Stepwise mutation of a minibinder against a Bacteroidota lipoprotein

The surface that the binder covers on this Bacteroidota lipoprotein combines an acidic stretch, exposed hydrophobic side chains on strands, a pair of tyrosines and part of the hydrophobic N-terminal region. The 78-residue minibinder starts with its first and third helices against it. All structures and binding outcomes here are computed predictions, with no measured affinities behind them.

Target sequence: MNNINKTIMFFLSFVLFSCNENLSLNEKDVIKYDYLKPFLISNKTDFEGKHNIDTEDFEFSYEVVNTKRVLNEIDEKAKRESWHKRNLNTNTISYSKEIEIFKSELSLVVVNIKILENDNRIYFEIK

Starting binder: SLLFYFLYRYERALLRLRNAKLSKDNKEAIKAAEKALKYMDKALKEAKKTNEFYGVLKKYFKEKKPDLEEFIEKLKKQ

Predicted structure:
């Protein structure tokens, strides 16, 4: 009952009144979000980020030399921080973590990672 | 509907609170939590007025309201 009621309220609220206003972010703006540390590896270039202040979603991307090595590094760090991994499809990996906001309220944070063919840029969507 | 608008604002405030808590921004966390409490109360008042979903929302918020209030008070003491 509790999960069904929360899903219904979230779905109805989100569908009816969604607005989009994006703020461009640099790496320093995102690095203050301690929970995102596993996804912000050191050997990266050309960081680009956005924050949707109406939905609180983050998006960022960066370039790396070896995407396979970086994805393995991310996976090791995310597992150490108790993120749950799910492969959504061949190009999308999802990490999720349950956070207690206050005593009776739990929230799910989801980081979706997208890798495009023949591209050294890794894309992140945080919900 | 006005009820669903208040529920939307409540859920948005909870997401702000989550992000503020995760970034350890206590000022933003207090601000977001106070907005969540505000829209929780507005949603309950509107649901009671229209007699739609009032029983479900009243039960849903029964424990959350005092827990949210306690959370706000604890943060303000820090």
């Amino acid at each position: 009952m509790n999960n069904i009621n929360k899903t219904i309220m979230f779905f109805l609220s989100f569908v009816l009144f969604s607005c989009n206003e994006n703020l461009s972010l640099n790496e320093k703006d995102v690095i203050k979000y301690d929970y995102l540390k596993p996804f912000l590896i050191s050997n990266k270039t050309d960081f680009e980020g956005k924050h949707n202040i109406d939905t609180e979603d983050f998006e960022f991307s960066y370039e790396v030399v070896n995407t396979k090595r970086v994805l393995n590094e991310i996976d090791e760090k995310a597992k150490r921080e108790s993120w749950h991994k799910r492969n959504l499809n061949t190009n999308t990996i999802s990490y999720s973590k349950e956070i207690e906001i206050f005593k009776s309220e739990l929230s799910l944070v989801v980081v979706n990672i997208k890798i495009l063919e023949n591209d050294n840029r890794i894309y992140f969507e945080i919900k | 509907s006005l009820l669903f608008y208040f529920l939307y604002r409540y859920e948005r405030a909870l997401l702000r609170l989550r992000n503020a808590k995760l970034s350890k921004d206590n000022k933003e966390a207090i601000k977001a939590a106070e907005k969540a409490l505000k829209y929780m109360d507005k949603a309950l008042k509107e649901a009671k007025k229209t007699n739609e979903f009032y029983g479900v929302l009243k039960k849903y918020f029964k424990e959350k309201k005092p827990d949210l209030e306690e959370f706000i008070e604890k943060l303000k003491k820090q």

Each step mutates the best design so far and is compared with it. Mutations carry forward only where stated. Target residues are always labelled as such, and all others belong to the binder.

1. Y5W with K64L: probable impairment of binding. On helix 1, W5 rests on target F17 just as the tyrosine does. On helix 3, L64 lies against target F102 and S104, but gives up the lysine's salt bridge to target E105 and its hydrogen bond to the target S104 backbone. Losing these polar links is the likelier cost, though neither mutation is tested alone.

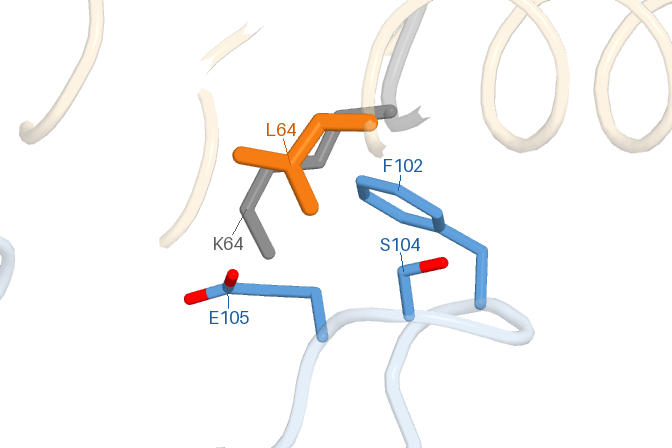
K64L beside target F102, S104 and E105, with the old side chain gray, the new one orange and target residues blue. Only one of the repeated predictions is pictured each time, with dashes for its possible hydrogen bonds; the description keeps to bonds found in a majority of the models.

2. It seems that Y8Q and L22N are strongly unfavorable to predicted binding. Beforehand, Y8 touches target S13, F14 and F17, while L22 nestles among target Y35, I99 and V109. The variant cannot be placed reliably, so its contacts are unknown. Polar amides are plausibly poor partners for these largely hydrophobic patches.

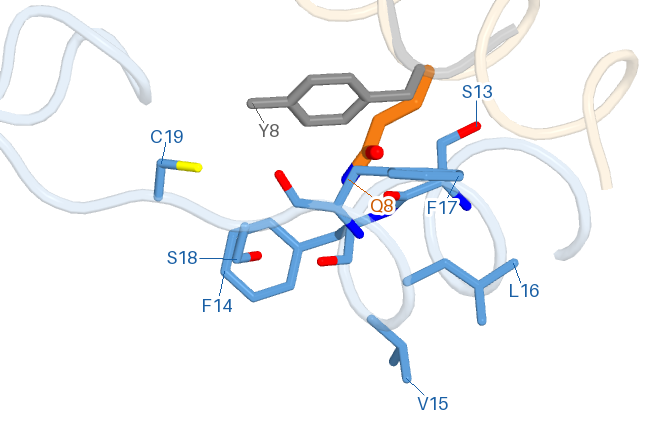
Y8Q near target S13, F14 and F17, with the variant laid onto the earlier design's pose.

3. After Y5F and Y60F, the binder is predicted to hold the target about as tightly as before, and the pair is not kept. Y5 lies on target F17 and Y60 grazes target K6 and E105, whereas neither phenylalanine makes a lasting contact. L7 also leaves target M9, and Y8 leaves target S13 and F17. These N-terminal contacts may matter little, although a new hydrogen bond from R18 to target S107 could offset their loss.

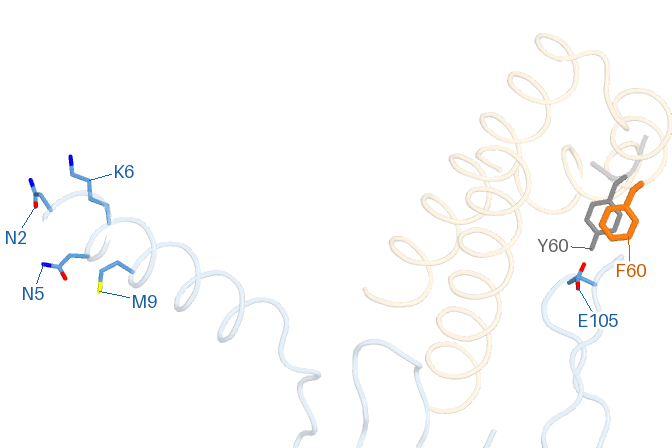
Y60F with target K6, M9 and E105.

4. L68F with F71H: probable severe impairment. Both original residues press on target F102 from helix 3, and the variant has no dependable bound arrangement. A bulkier side chain beside a more polar one may spoil the fit around that ring, but there are no new contacts to confirm this.

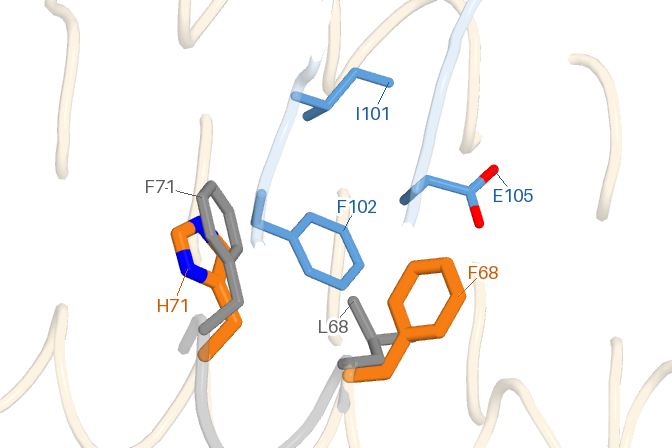
L68F and F71H with target I101, F102 and E105.

5. Y8F and R16E appear highly unfavorable to modelled binding. The variant finds no trustworthy position on the target. Y8, which sits against target S13, F14 and F17, loses only a hydroxyl, while R16 reverses its charge beside target E56. Repulsion from the acidic stretch is a reasonable but unproven explanation.

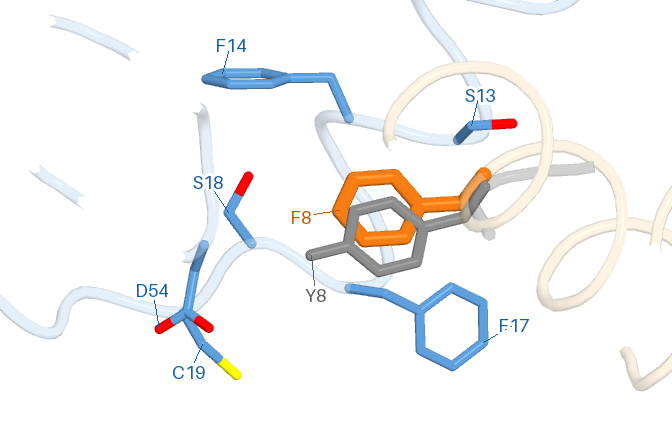
Y8F near target S13, F14 and F17, with the variant superposed on the earlier design's pose.

6. After L15R and N19S, the binder is expected to grip the target more tightly than the best design so far. L15 merely leans on target E56, whereas R15 forms a salt bridge with target D57 and a hydrogen bond to the target T55 backbone. S19 settles against target E56, which N19 only brushes. R18 gains a hydrogen bond to target S107, and several contacts with the target's N-terminal region lapse. A long, positive side chain suits this acidic stretch, though its share of the gain is not isolated. Both mutations carry forward.

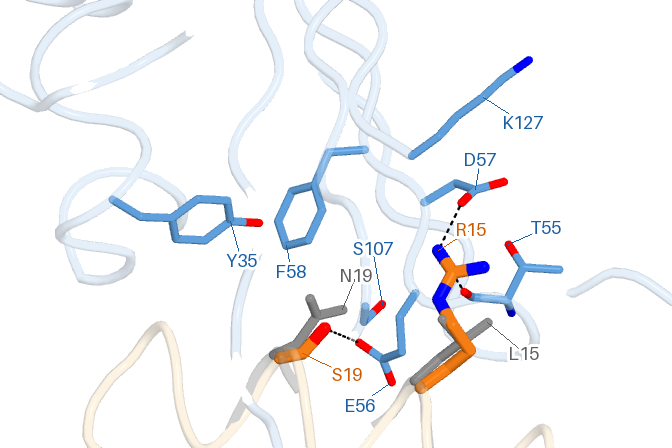
L15R and N19S with target T55, E56, D57 and S107.

7. R16E with L68V: probable impairment. Where R16 rests on target E56, E16 brings two negative charges close together. V68 still reaches target F102, but offers less hydrophobic surface than leucine. Either change could hurt, and new contacts from L14 and L17 to target F102 apparently do not compensate.

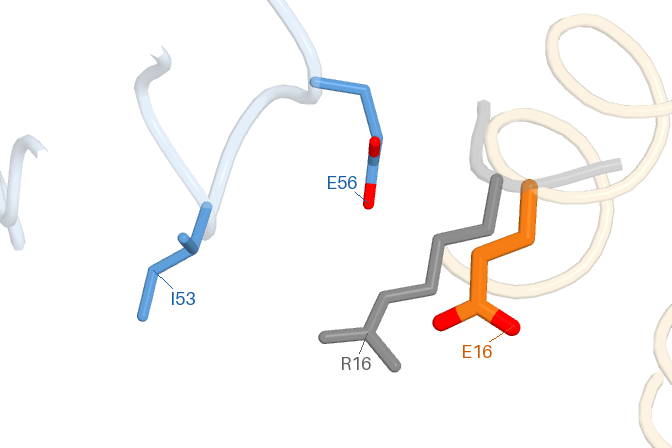
R16E with target I53 and E56.

8. It seems that K21V and K24H, placed in the best design so far, favor predicted binding. K21 hydrogen-bonds to the backbone of target E100 and I101, while V21 only skims target I101. In the loop, K24 has no stable partner, but H24 lies against target D34 and hydrogen-bonds to it. S19 adds a hydrogen bond to target Y33, L22 meets the same tyrosine, and L17 reaches target F102. These gains presumably outweigh the lost backbone bonds. Both mutations carry forward.

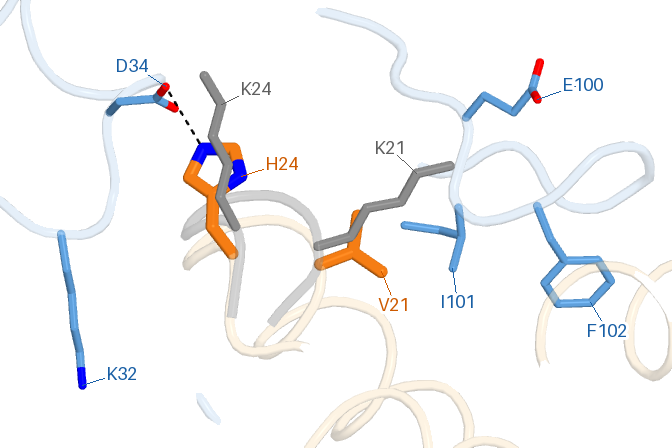
K21V and K24H with target D34, E100 and I101.

9. After L22G and F71Y, the modelled binder holds on more loosely. G22 makes a backbone-to-backbone hydrogen bond with target D34, but has no side chain to fill the leucine's place among target Y33, Y35, I99 and V109. S19 also loses its bond to target Y33. Since Y71 stays on target F102, the vacated hydrophobic patch is the more likely cause.

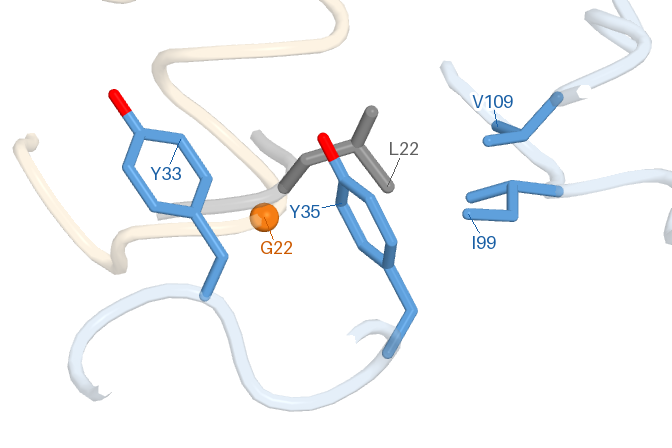
L22G with target Y33, Y35, I99 and V109.

10. L22F with K64M: probable severe impairment. F22 keeps target Y35 and I99 and adds a backbone bond to target D34, but loses target Y33 and V109. M64 touches target F102 and E105 without the lysine's salt bridge or hydrogen bond. R18, S19 and D67 each lose a hydrogen bond too. Hydrophobicity alone seems insufficient, with shape perhaps mattering at position 22 and charge at position 64.

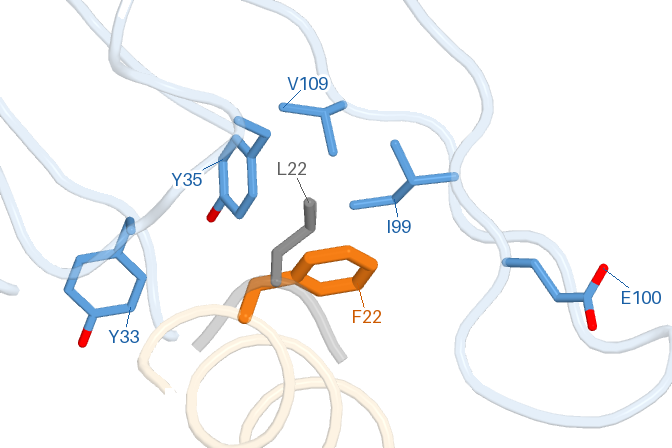
L22F with target Y33, Y35, I99 and V109.

11. L14V and L68F look strongly unfavorable to computed binding. L14 only grazes target F102 and E105, and V14 has no consistent contact. F68 remains on target F102, but K64 and D67 both lose their hydrogen bonds to the target S104 backbone. The larger ring may displace helix 3, which would fit step 4, although L68F has a companion mutation both times.

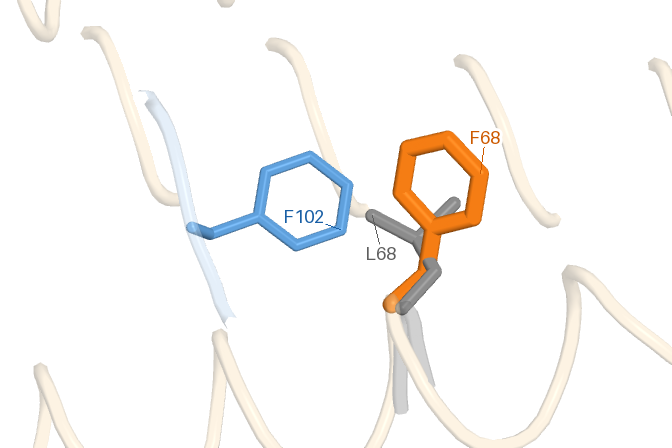
L68F with target F102, the old binder laid onto the new pose.

12. After R15H and K64H, the predicted hold on the target is much looser. H15 scarcely reaches target E56 and lacks the arginine's links to target T55 and D57. H64 hydrogen-bonds to target S104 but makes no salt bridge with target E105. The binder shifts, and H24 loses its hydrogen bond to target D34. Histidine, shorter and mostly neutral, probably cannot stand in for these long cations.

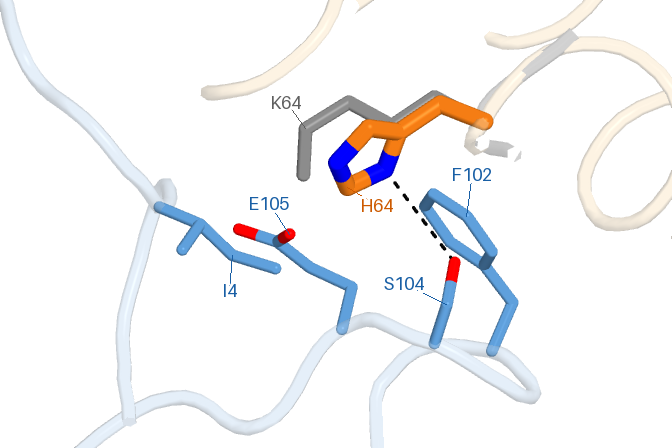
K64H with target F102, S104 and E105, the old binder overlaid on the new pose.

13. R15H with L68M: probable impairment. H15 rests on target E56, again without the bonds to target T55 and D57, and the bond from H24 to target D34 is again lost. M68 keeps the contact with target F102. The loss is milder than in step 12, perhaps because K64 is retained.

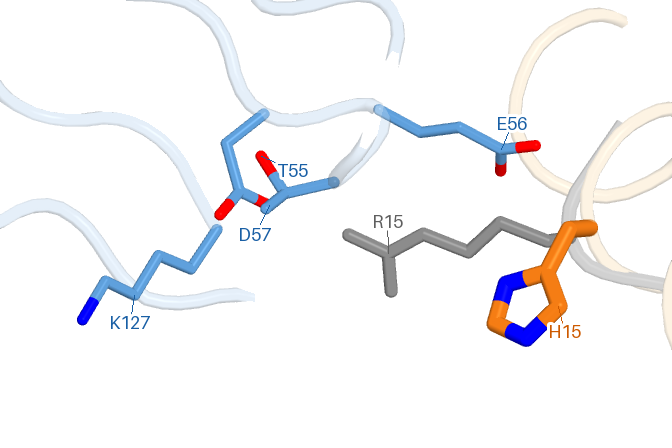
R15H with target T55, E56 and D57.

14. It seems that E63Q and L68E are very unfavorable to predicted binding. Position 63 hardly meets target S104 in either form. E68 still lies on target F102, putting a carboxylate against a nonpolar ring, where shedding water is likely costly. L22 also loses target V109, and D67 loses its bond to the target S104 backbone.

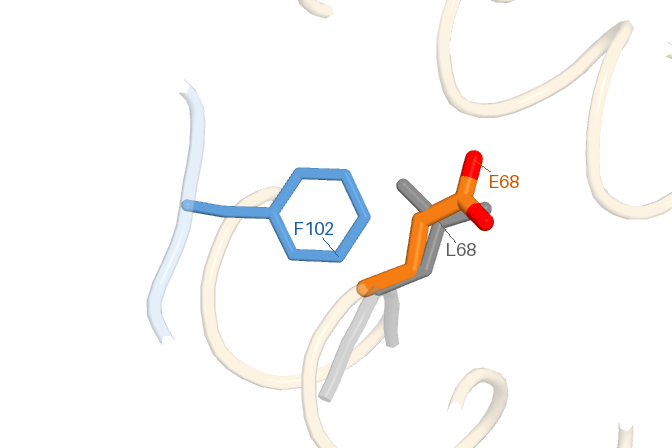
L68E with target F102, the old binder superposed on the new pose.

15. After D67N and F71L, the binder is predicted to hold on more tightly than the best design so far. D67 hydrogen-bonds to the side chain and backbone of target S104. N67, whose amide can donate hydrogen bonds, bonds to the target K103 backbone instead and stays against target F102. L71 takes over the phenylalanine's contact with target F102. V21 and L22 gain target I101 as L17 leaves it, L22 loses target V109, and K64 loses its backbone bond. A better overall fit is possible, but this mixed exchange does not clearly explain the gain. Both mutations carry forward.

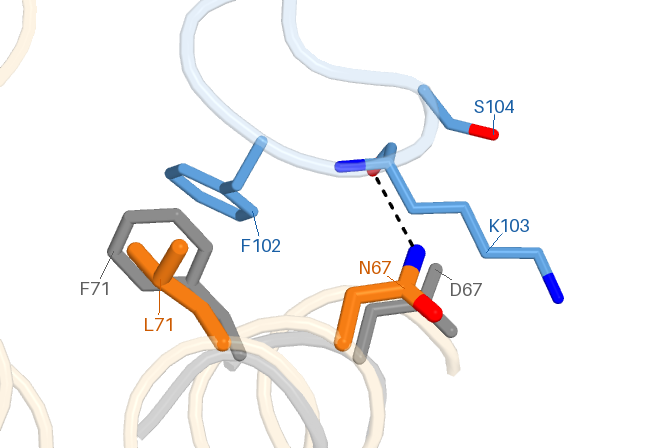
D67N and F71L with target F102, K103 and S104, the old binder laid onto the new pose.

16. R15K with S19M: probable impairment. K15 keeps the positive charge, yet only brushes target L16, T55 and E56 and forms no salt bridge with target D57. M19 spreads over target Y33, E56 and F58, but forfeits the serine's hydrogen bond to target Y33. The added packing appears not to repay the lost polar bonds.

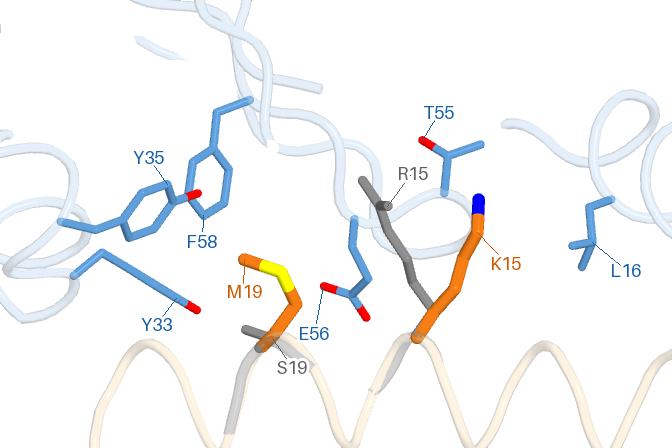
R15K and S19M with target Y33, T55, E56 and F58, the old binder overlaid on the new pose.

The best design overall comes from step 15 and carries L15R, N19S, K21V, K24H, D67N and F71L. It is predicted to bind far better than the starting binder, and its interface is modelled with confidence.

Final binder: SLLFYFLYRYERALRRLRSAVLSHDNKEAIKAAEKALKYMDKALKEAKKTNEFYGVLKKYFKEKKPNLEELIEKLKKQ

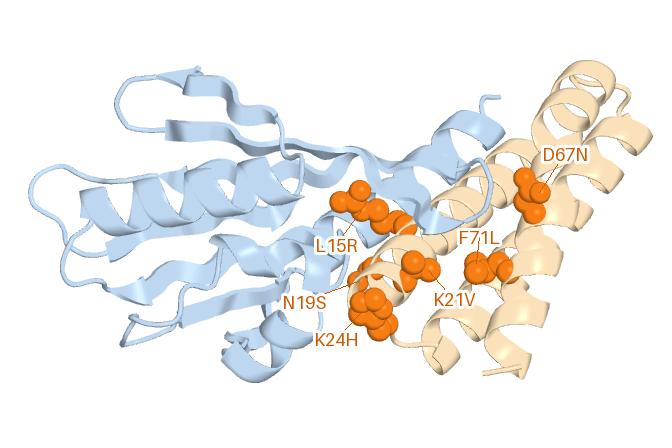
The whole final complex, with the target pale blue, the binder pale orange and side chains that differ from the start as orange spheres.

The predictions favor a binder that meets the target's acidic residues with specific polar partners and covers its hydrophobic patches with medium-sized aliphatic side chains. Because the mutations come in pairs, each positional preference is an inference. On helix 1, arginine is favored at position 15, where it engages target T55 and D57 as leucine, histidine and lysine do not. Serine at 19 and histidine at loop position 24 supply hydrogen bonds to target Y33 and D34. Leucine at 22 fits among target Y33, Y35, I99 and I101, with valine at 21 alongside. R12 bonds to target D54 and R18 to target S107, L108 and K127, though neither arginine is tested by mutation.

On helix 3, the predictions favor leucines at 68 and 71 against target F102, asparagine at 67 by the target K103 backbone, and lysine at 64 opposite target E105. Contacts with the target's N-terminal region vary and appear less important. The predictions disfavor negative charge at 16 or 68, loss of the salt bridges from 15 and 64, and replacement of L22 or L68 with smaller, aromatic or polar side chains.